The target is an IS200-like transposase from Pseudomonadota, possibly a single domain of it, and the starting design is an antibody Fv. All structures and binding outcomes here are computed predictions, not measurements.

Target sequence: MARLPRIVIPGHPHHITQRGNRRSRVFFDEGDYVLYVDLLSEAALKFGTEIWSYCLMPNHVHLIAVPSDKNGLRETFADAAILAISMHT

Starting design: VH: QVQLVQSGAEVKKPGASVKVSCKASGYTSTMYNIHWVRQAPGQRLEWMGWILMGQGAARYSQKFQDRVTITRDTSTTTAYMELSSLRSEDTAVYYCALQPLFSRTGFLSIWGQGTMVTVSS VL: DIVMTQSPDSLAVSLGERATINCKSSQSLLNSNYGRNYLAWYQQKPGQPPNLLIYWASTRASGVPDRFSGSGSGTDFTLTISSLQAEDVAVYYCHQKTLSPQTFGGGTKVEIK

A model of the two together, with the target as the first chain:
Amino acid sequence: MARLPRIVIPGHPHHITQRGNRRSRVFFDEGDYVLYVDLLSEAALKFGTEIWSYCLMPNHVHLIAVPSDKNGLRETFADAAILAISMHT
Amino acid sequence: QVQLVQSGAEVKKPGASVKVSCKASGYTSTMYNIHWVRQAPGQRLEWMGWILMGQGAARYSQKFQDRVTITRDTSTTTAYMELSSLRSEDTAVYYCALQPLFSRTGFLSIWGQGTMVTVSS
Amino acid sequence: DIVMTQSPDSLAVSLGERATINCKSSQSLLNSNYGRNYLAWYQQKPGQPPNLLIYWASTRASGVPDRFSGSGSGTDFTLTISSLQAEDVAVYYCHQKTLSPQTFGGGTKVEIK
Repeated sequence: MARLPRIVIPGHPHHITQRGNRRSRVFFDEGDYVLYVDLLSEAALKFGTEIWSYCLMPNHVHLIAVPSDKNGLRETFADAAILAISMHT
Repeated sequence: QVQLVQSGAEVKKPGASVKVSCKASGYTSTMYNIHWVRQAPGQRLEWMGWILMGQGAARYSQKFQDRVTITRDTSTTTAYMELSSLRSEDTAVYYCALQPLFSRTGFLSIWGQGTMVTVSS
Repeated sequence: DIVMTQSPDSLAVSLGERATINCKSSQSLLNSNYGRNYLAWYQQKPGQPPNLLIYWASTRASGVPDRFSGSGSGTDFTLTISSLQAEDVAVYYCHQKTLSPQTFGGGTKVEIK
């Protein structure tokens, strides 16, 4: 699940980490990276979150994200939790 | 003006390989996917796979997974599709198409001109 | 694989008349989390690559004339050309990206009657 900052400041960059369930692998192959970024692109657009950079690793993700409001990070990365479940099925 | 410019037509024998290039000119970001889609004469479009240009990871249609390799070169903003063990049914026009990431479109907004690959003995 | 079935295979329409193209998917394309149908429509003129017309089932791409509209949800989708023009002679394809592999319909050829 995503680890979000306690204090969210709209319009400013935040460091986000996201892990798979039980700290297991999120990504099993390169194809999972492509799928993740495509789905993140949709969530970010829906909730007005800019993605400045990403780094994908087998068991978690690091991101720099800029929300448009104080709930934007939570809303964006709630969808990413659904993605992590989907990638295991 | 963003364009995808593909390499020229190829004639191959069965069992050979072909590597098609797709250069993104006028596009300076790597925040996009390149898709490869082919069209046999008179047939529907067939999706082959896609590549994340920024990280270089690719995902394939299961049908092609053991014969296709999609790669990229960030220094030239070029994607490549290599198809091995060619058969006559691989005769088609091969397209690259660009999907911008973090864009409301989310689909194939820019297409290359296509590359005809003919496989004949 | 999600099978995309277009009807009719070909369609002849008089200039200025309405053309209606249908696309059915073997599974729902609606993502309930985002409220979006993962469907696009493309136009392909002879000797040219496809050109994006409609995305998310109903949103026109930039530069696409108002006469093109998309509708439908779930498994049933429609592309409508409200007043056919000569330059609209082409093959039209629907495209889903709900499930890998992404798949296209068989195409609908539109001609002037």

Numbering is sequential along each chain. Residues marked heavy or light belong to the binder, and all others to the target.

The Fv sits on a helix running from Glu30 to Phe47 and on the neighbouring strand. Heavy CDR-H2 covers the start of the helix, CDR-H3 its middle and light CDR-L1 its end. Each step is built on and compared with the reference, the best design up to that point.

## Step 1: heavy Met31→Tyr + heavy Arg104→Gly

Heavy Met31, in CDR-H1, rests on Tyr54, and heavy Arg104, in CDR-H3, on Leu45. In this variant, the predicted hold on the target is stronger, and it becomes the reference.

Heavy Tyr31 keeps the Tyr54 contact and hydrogen-bonds to the Trp52 backbone, while the glycine only grazes Leu45. Heavy Gln55 loses Leu56, but light Tyr34 gains Phe47. The new bond may help, as may a more flexible CDR-H3, but neither change is isolated.

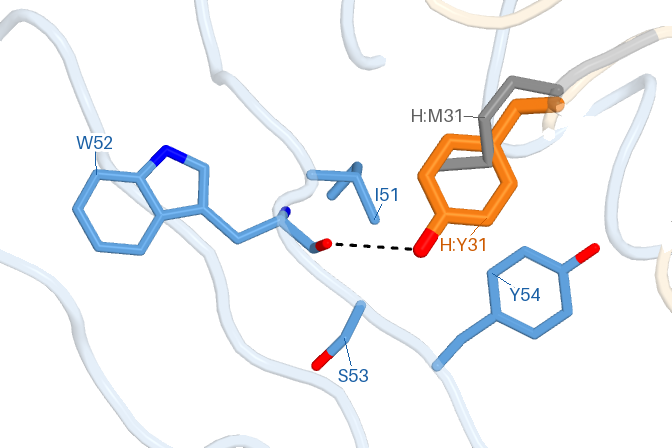
Heavy Met31→Tyr beside target Trp52 and Tyr54, with the old side chain gray, the new one orange and target residues blue. The close-ups each come from a single predicted structure, whose polar contacts are dashed; the text counts only contacts that most of the models share.

## Step 2: heavy Gly56→Asp + heavy Phe102→Asp

Heavy Gly56, in CDR-H2, has no stable contact. Heavy Phe102, in CDR-H3, lies among Val37, Leu40, Ser41, Ile51 and Tyr54, its backbone hydrogen-bonded to Ser41. The pair is predicted to leave the binder far less able to bind and is dropped.

No reliable pose emerges. A charge in this largely hydrophobic pocket is the likely cost, though losing the glycine may contribute.

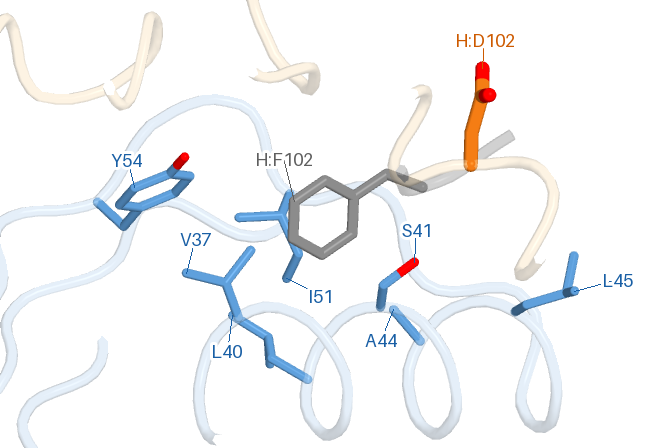
Heavy Phe102→Asp among target Val37, Leu40, Ser41, Ile51 and Tyr54.

## Step 3: heavy Tyr31→Leu + heavy Ala58→His

Heavy Tyr31 contacts Trp52 and Tyr54, and heavy Ala58, in CDR-H2, skims Glu30, Gly31 and Val34. One would expect this variant to bind more weakly, so the reference stays.

The leucine keeps Tyr54 but loses the Trp52 bond, while the histidine residue hydrogen-bonds to Glu30 and Gly31. Added bonds evidently do not guarantee a gain, and which change is responsible is unclear.

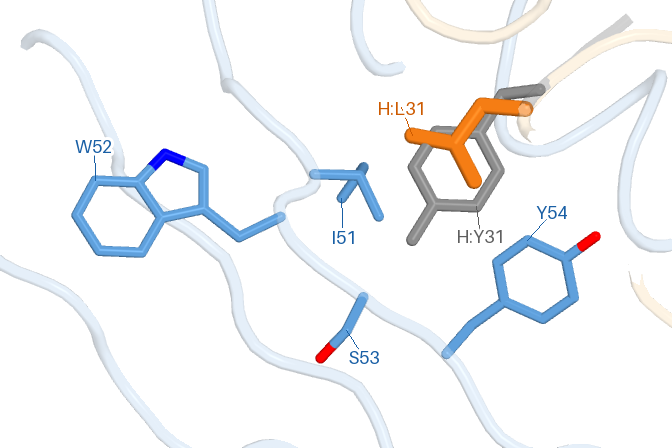
Heavy Tyr31→Leu beside target Trp52 and Tyr54.

## Step 4: heavy Phe102→Leu + light Tyr38→Leu

Heavy Phe102 fills its pocket, and light Tyr38, in CDR-L1, leans on Glu42. When both are replaced, predicted contact with the target weakens greatly, and the pair is discarded.

The binder cannot be placed with confidence. Leucine is hydrophobic but may fill the pocket less well than a flat ring, although the light change could share the blame.

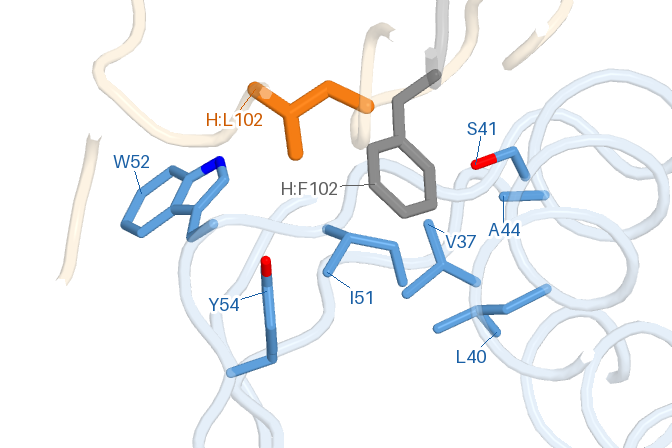
Heavy Phe102→Leu among target Val37, Leu40, Ile51 and Tyr54.

## Step 5: heavy Gly54→Asp

Heavy Gly54, in CDR-H2, makes no lasting contact. The change increases predicted affinity and is carried forward.

The aspartate hydrogen-bonds to target Tyr54. A carboxylate is a good acceptor for a tyrosine hydroxyl, and with no other change involved, this bond probably explains the gain.

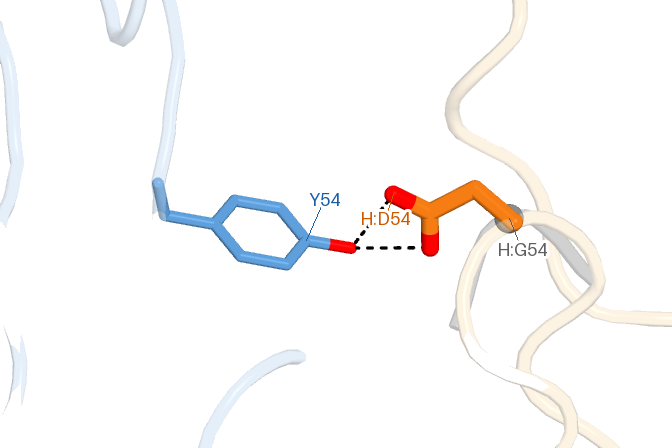
Heavy Gly54→Asp beside target Tyr54.

## Step 6: heavy Arg59→Gly + heavy Leu101→Ala

Heavy Arg59, in CDR-H2, hydrogen-bonds to the Gly31 backbone and forms a salt bridge with Asp32. Heavy Leu101, in CDR-H3, covers Val37 and Ser41. In this variant, the modelled hold is far weaker, and neither change is kept.

Both small residues scarcely reach the target. New bonds from heavy Ala58 and light Arg36 apparently cannot offset the lost charge pairing and packing.

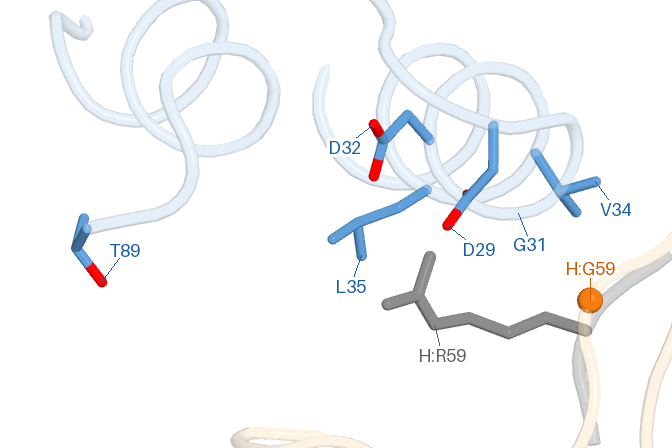
Heavy Arg59→Gly near target Gly31, Asp32 and Val34.

## Step 7: heavy Ser103→Ala + light Tyr38→Thr

Heavy Ser103, in CDR-H3, brushes Leu45, and light Tyr38 now hydrogen-bonds to Glu42 as well as resting on it. The pair is predicted to leave the binder about as able to bind, and the reference stands.

The alanine still brushes Leu45, and the threonine hardly reaches Glu42. The tyrosine thus appears dispensable, which points toward heavy Phe102 as the main loss in step 4.

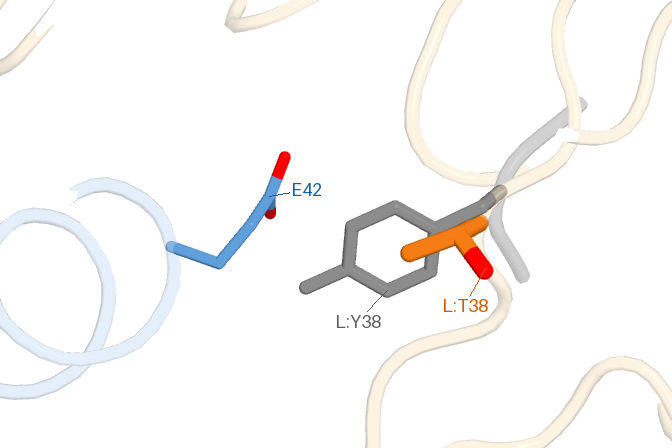
Light Tyr38→Thr beside target Glu42.

## Step 8: light Trp56→His

Light Trp56, in CDR-L2, has only glancing contact with Glu42 and Leu45. One would expect the variant to bind about as tightly, and it is not adopted.

The histidine hydrogen-bonds to Glu42, while light Tyr38 loses its own bond there. Exchanging one partner for another plausibly gains nothing.

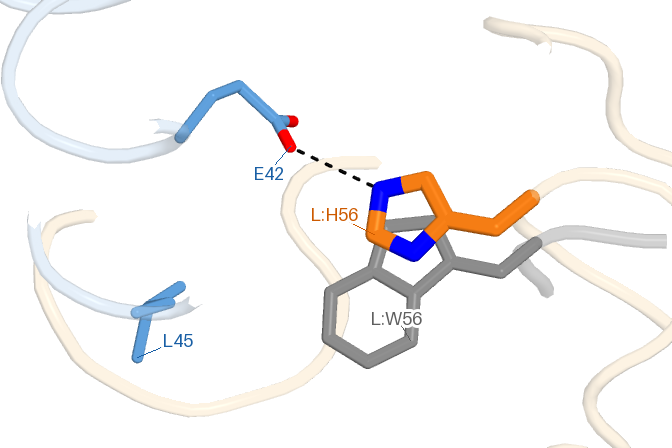
Light Trp56→His near target Glu42 and Leu45.

## Step 9: heavy Gln99→Met

Heavy Gln99, in CDR-H3, hydrogen-bonds to Asp38. With methionine there, contact with the target should weaken sharply, so the glutamine stays.

Methionine is similar in size but has no donor for the carboxylate and makes little contact with it. The salt bridge from heavy Arg59 to Asp32 also disappears. Asp38 seems to need a polar partner at this position.

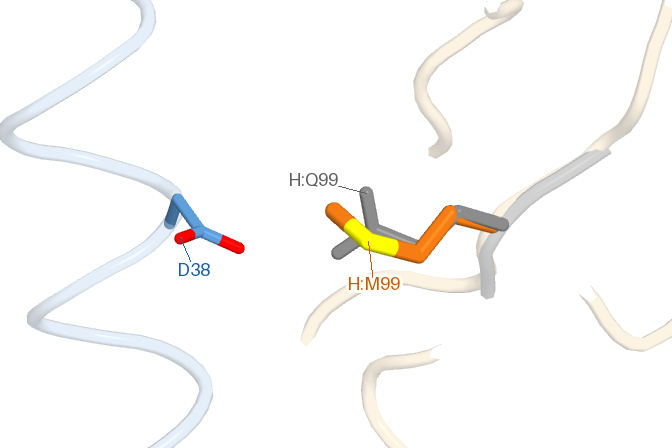
Heavy Gln99→Met beside target Asp38.

## Step 10: heavy Leu101→His

Heavy Leu101 lies against Val37 and Ser41. The change greatly decreases predicted affinity and is rejected.

No dependable pose is found. A rigid, polar ring probably suits the surface at Val37 less well than an aliphatic side chain does.

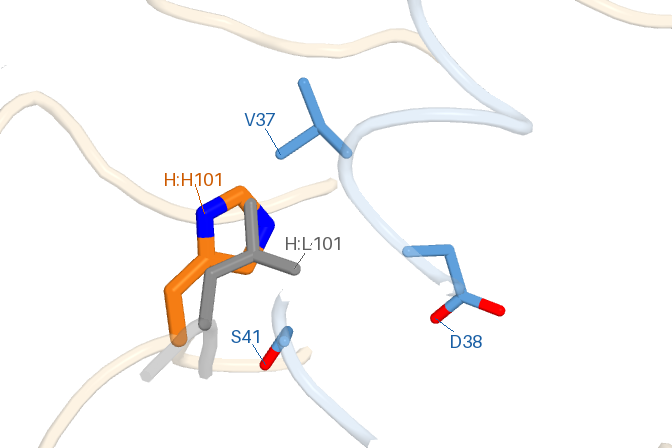
Heavy Leu101→His near target Val37, Asp38 and Ser41, with the variant laid onto the earlier design's pose.

## Step 11: heavy Ala57→Leu + light Tyr34→Phe

Heavy Ala57, in CDR-H2, touches Glu30 and Tyr33. Light Tyr34, in CDR-L1, packs against Glu42, Ala43, Lys46 and Phe47. In this variant, the predicted hold is essentially unchanged, and the reference remains.

The leucine keeps the alanine's partners. The phenylalanine retains Glu42, Ala43 and a backbone bond to Lys46 but loses its other packing, so the hydroxyl seems inessential.

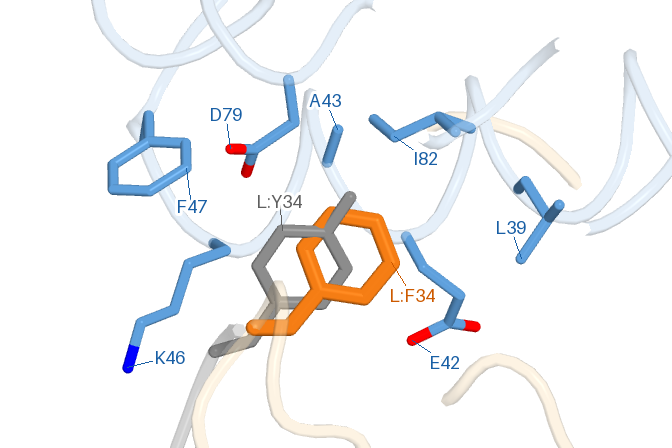
Light Tyr34→Phe near target Glu42, Ala43, Lys46 and Phe47.

## Step 12: heavy Asp54→Trp + heavy Phe102→Tyr

Heavy Asp54 bonds to Tyr54, and heavy Phe102 occupies its pocket. The pair is predicted to leave the binder much less able to bind and is set aside.

The pose becomes uncertain. Tryptophan replaces a useful acceptor with bulk, and tyrosine brings a hydroxyl to a mostly nonpolar site; either could be responsible.

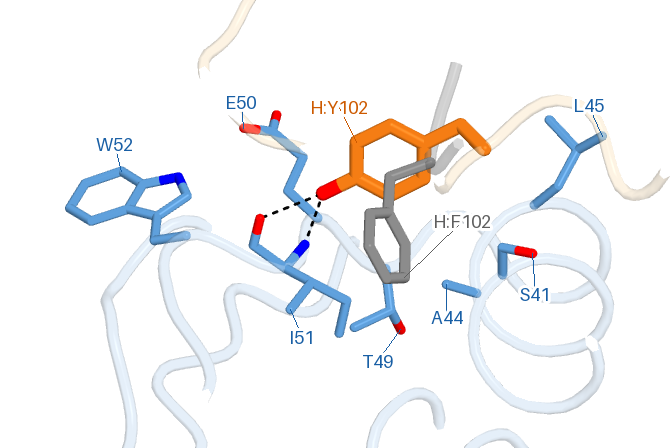
Heavy Phe102→Tyr near target Ser41, Ala44, Leu45 and Ile51.

## Step 13: heavy Phe102→Trp + light Tyr38→Ala

Heavy Phe102 sits between helix and strand, and light Tyr38 bonds to Glu42. One would expect this variant to bind more weakly, and it is not retained.

The tryptophan keeps the pocket contacts and adds Ala44, while the alanine loses Glu42. Since threonine is tolerated at light 38, the larger ring may be an imperfect fit, though an effect of the alanine is not excluded.

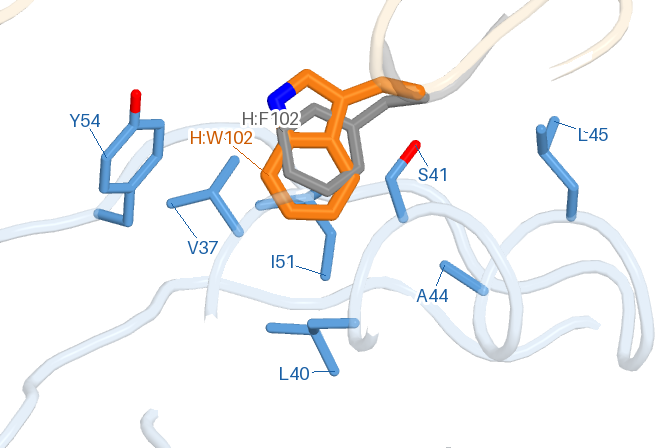
Heavy Phe102→Trp among target Val37, Leu40, Ala44, Ile51 and Tyr54.

## Step 14: heavy Gln55→Ile + light Pro101→Ser

Heavy Gln55, in CDR-H2, only grazes Leu56, and light Pro101, in CDR-L3, has no steady contact. When both changes are applied, contact with the target should strengthen, and this variant becomes the reference.

The isoleucine packs against Tyr33, while the serine stays off the target. Heavy Ala58 gains a backbone bond to Gly31, and light Arg36 replaces light Lys97 in a salt bridge with Glu42. Hydrophobic packing is a plausible cause, but the serine may act indirectly through loop shape.

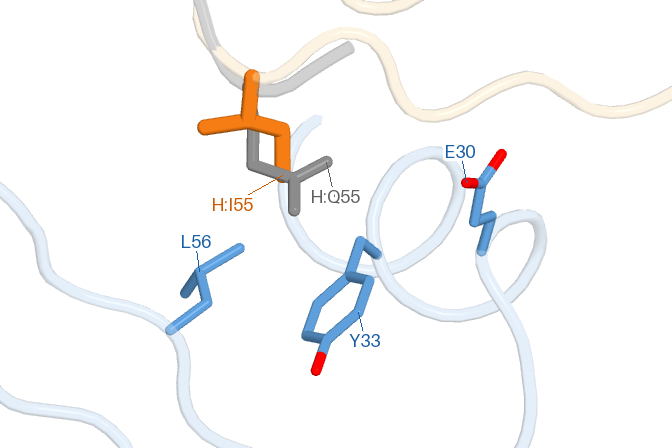
Heavy Gln55→Ile near target Glu30, Tyr33 and Leu56.

## Step 15: heavy Tyr31→Lys + light Lys97→Arg

Heavy Tyr31 now only rests on Tyr54, and light Lys97, in CDR-L3, forms a salt bridge with Asp38. The pair does not appreciably alter predicted affinity and is not carried forward.

Both replacements preserve these contacts, which probably explains the tie. Heavy 31 does not appear to require a ring.

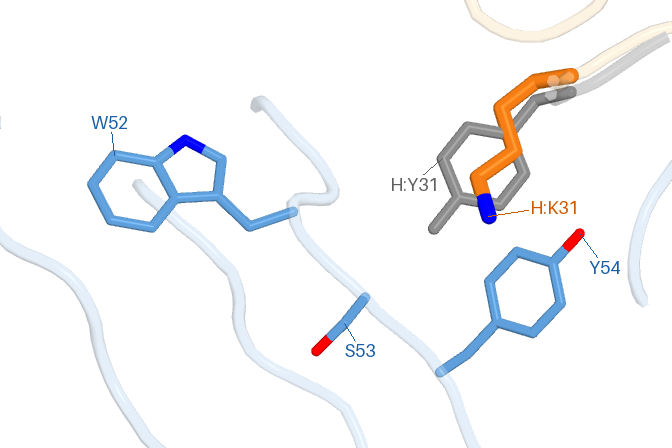
Heavy Tyr31→Lys beside target Trp52, Ser53 and Tyr54.

## Step 16: heavy Tyr31→Ile + heavy Gln99→Pro

Heavy Tyr31 touches Tyr54, and heavy Gln99 bonds to Asp38. In this variant, the computed hold is far weaker, and the reference is kept.

No trustworthy pose results. Proline is the likelier cause, since it lacks a donor, as methionine does in step 9, and may also distort CDR-H3.

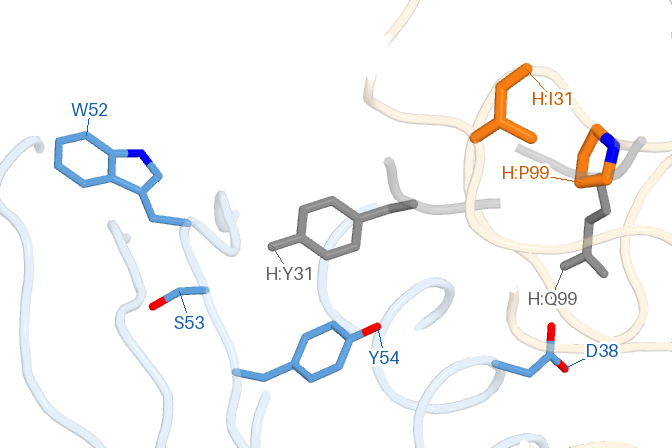
Heavy Tyr31→Ile + heavy Gln99→Pro near target Asp38, Trp52 and Tyr54, with the variant laid onto the earlier design's pose.

## Step 17: heavy Leu52→Tyr

Heavy Leu52, in CDR-H2, packs against Val34 and Val37. The change is predicted to leave the binder less able to bind and is dropped.

The tyrosine keeps both valines and hydrogen-bonds to Asp38, but heavy Trp50 loses Val34 and Asp38, and heavy Ala57 loses Tyr33. The larger ring appears to gain contacts at its neighbours' expense.

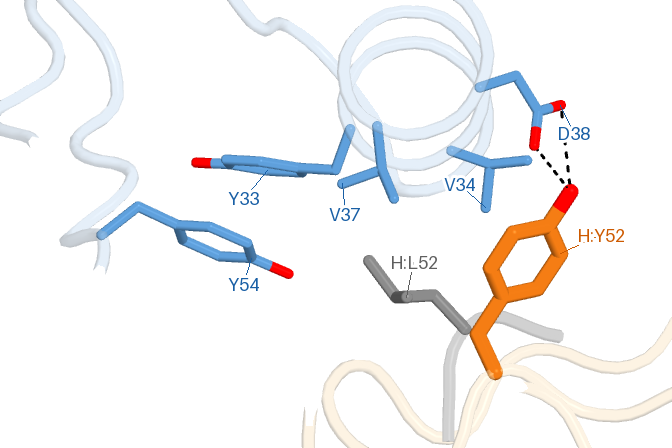
Heavy Leu52→Tyr near target Val34, Val37 and Asp38.

## The final design

The best design is that of step 14, carrying heavy Met31→Tyr + heavy Gly54→Asp + heavy Gln55→Ile + heavy Arg104→Gly + light Pro101→Ser. It is predicted to bind far better than the start, with moderate confidence in the modelled interface.

Final design: VH: QVQLVQSGAEVKKPGASVKVSCKASGYTSTYYNIHWVRQAPGQRLEWMGWILMDIGAARYSQKFQDRVTITRDTSTTTAYMELSSLRSEDTAVYYCALQPLFSGTGFLSIWGQGTMVTVSS VL: DIVMTQSPDSLAVSLGERATINCKSSQSLLNSNYGRNYLAWYQQKPGQPPNLLIYWASTRASGVPDRFSGSGSGTDFTLTISSLQAEDVAVYYCHQKTLSSQTFGGGTKVEIK

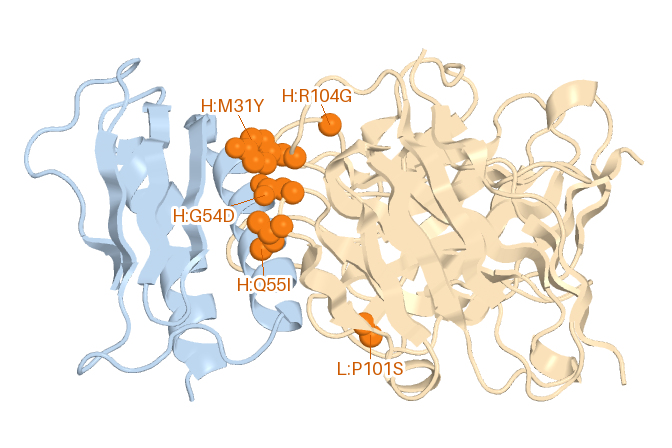
The final complex, with the target pale blue, the binder pale orange and side chains that differ from the start as orange spheres.

## What the target wants

The predictions favor a hydrophobic core, with phenylalanine at heavy 102 in the pocket lined by Val37, Leu40, Ile51 and Tyr54, and leucines at heavy 52 and 101 against Val37. Around it, they favor glutamine at heavy 99 to donate a hydrogen bond to Asp38, and aspartate at heavy 54 to accept one from Tyr54.

Changes tested only in pairs give weaker support to isoleucine at heavy 55 against Tyr33 and arginine at heavy 59. Lysine and arginine both appear to suit light 97, opposite Asp38, while heavy 31 and 57 and light 34, 38 and 56 accept some substitution.

The predictions disfavor losing the donor at heavy 99, placing a polar ring at heavy 101 and crowding heavy 52. Every variant that replaces heavy Phe102 also fares worse, though each carries a second change.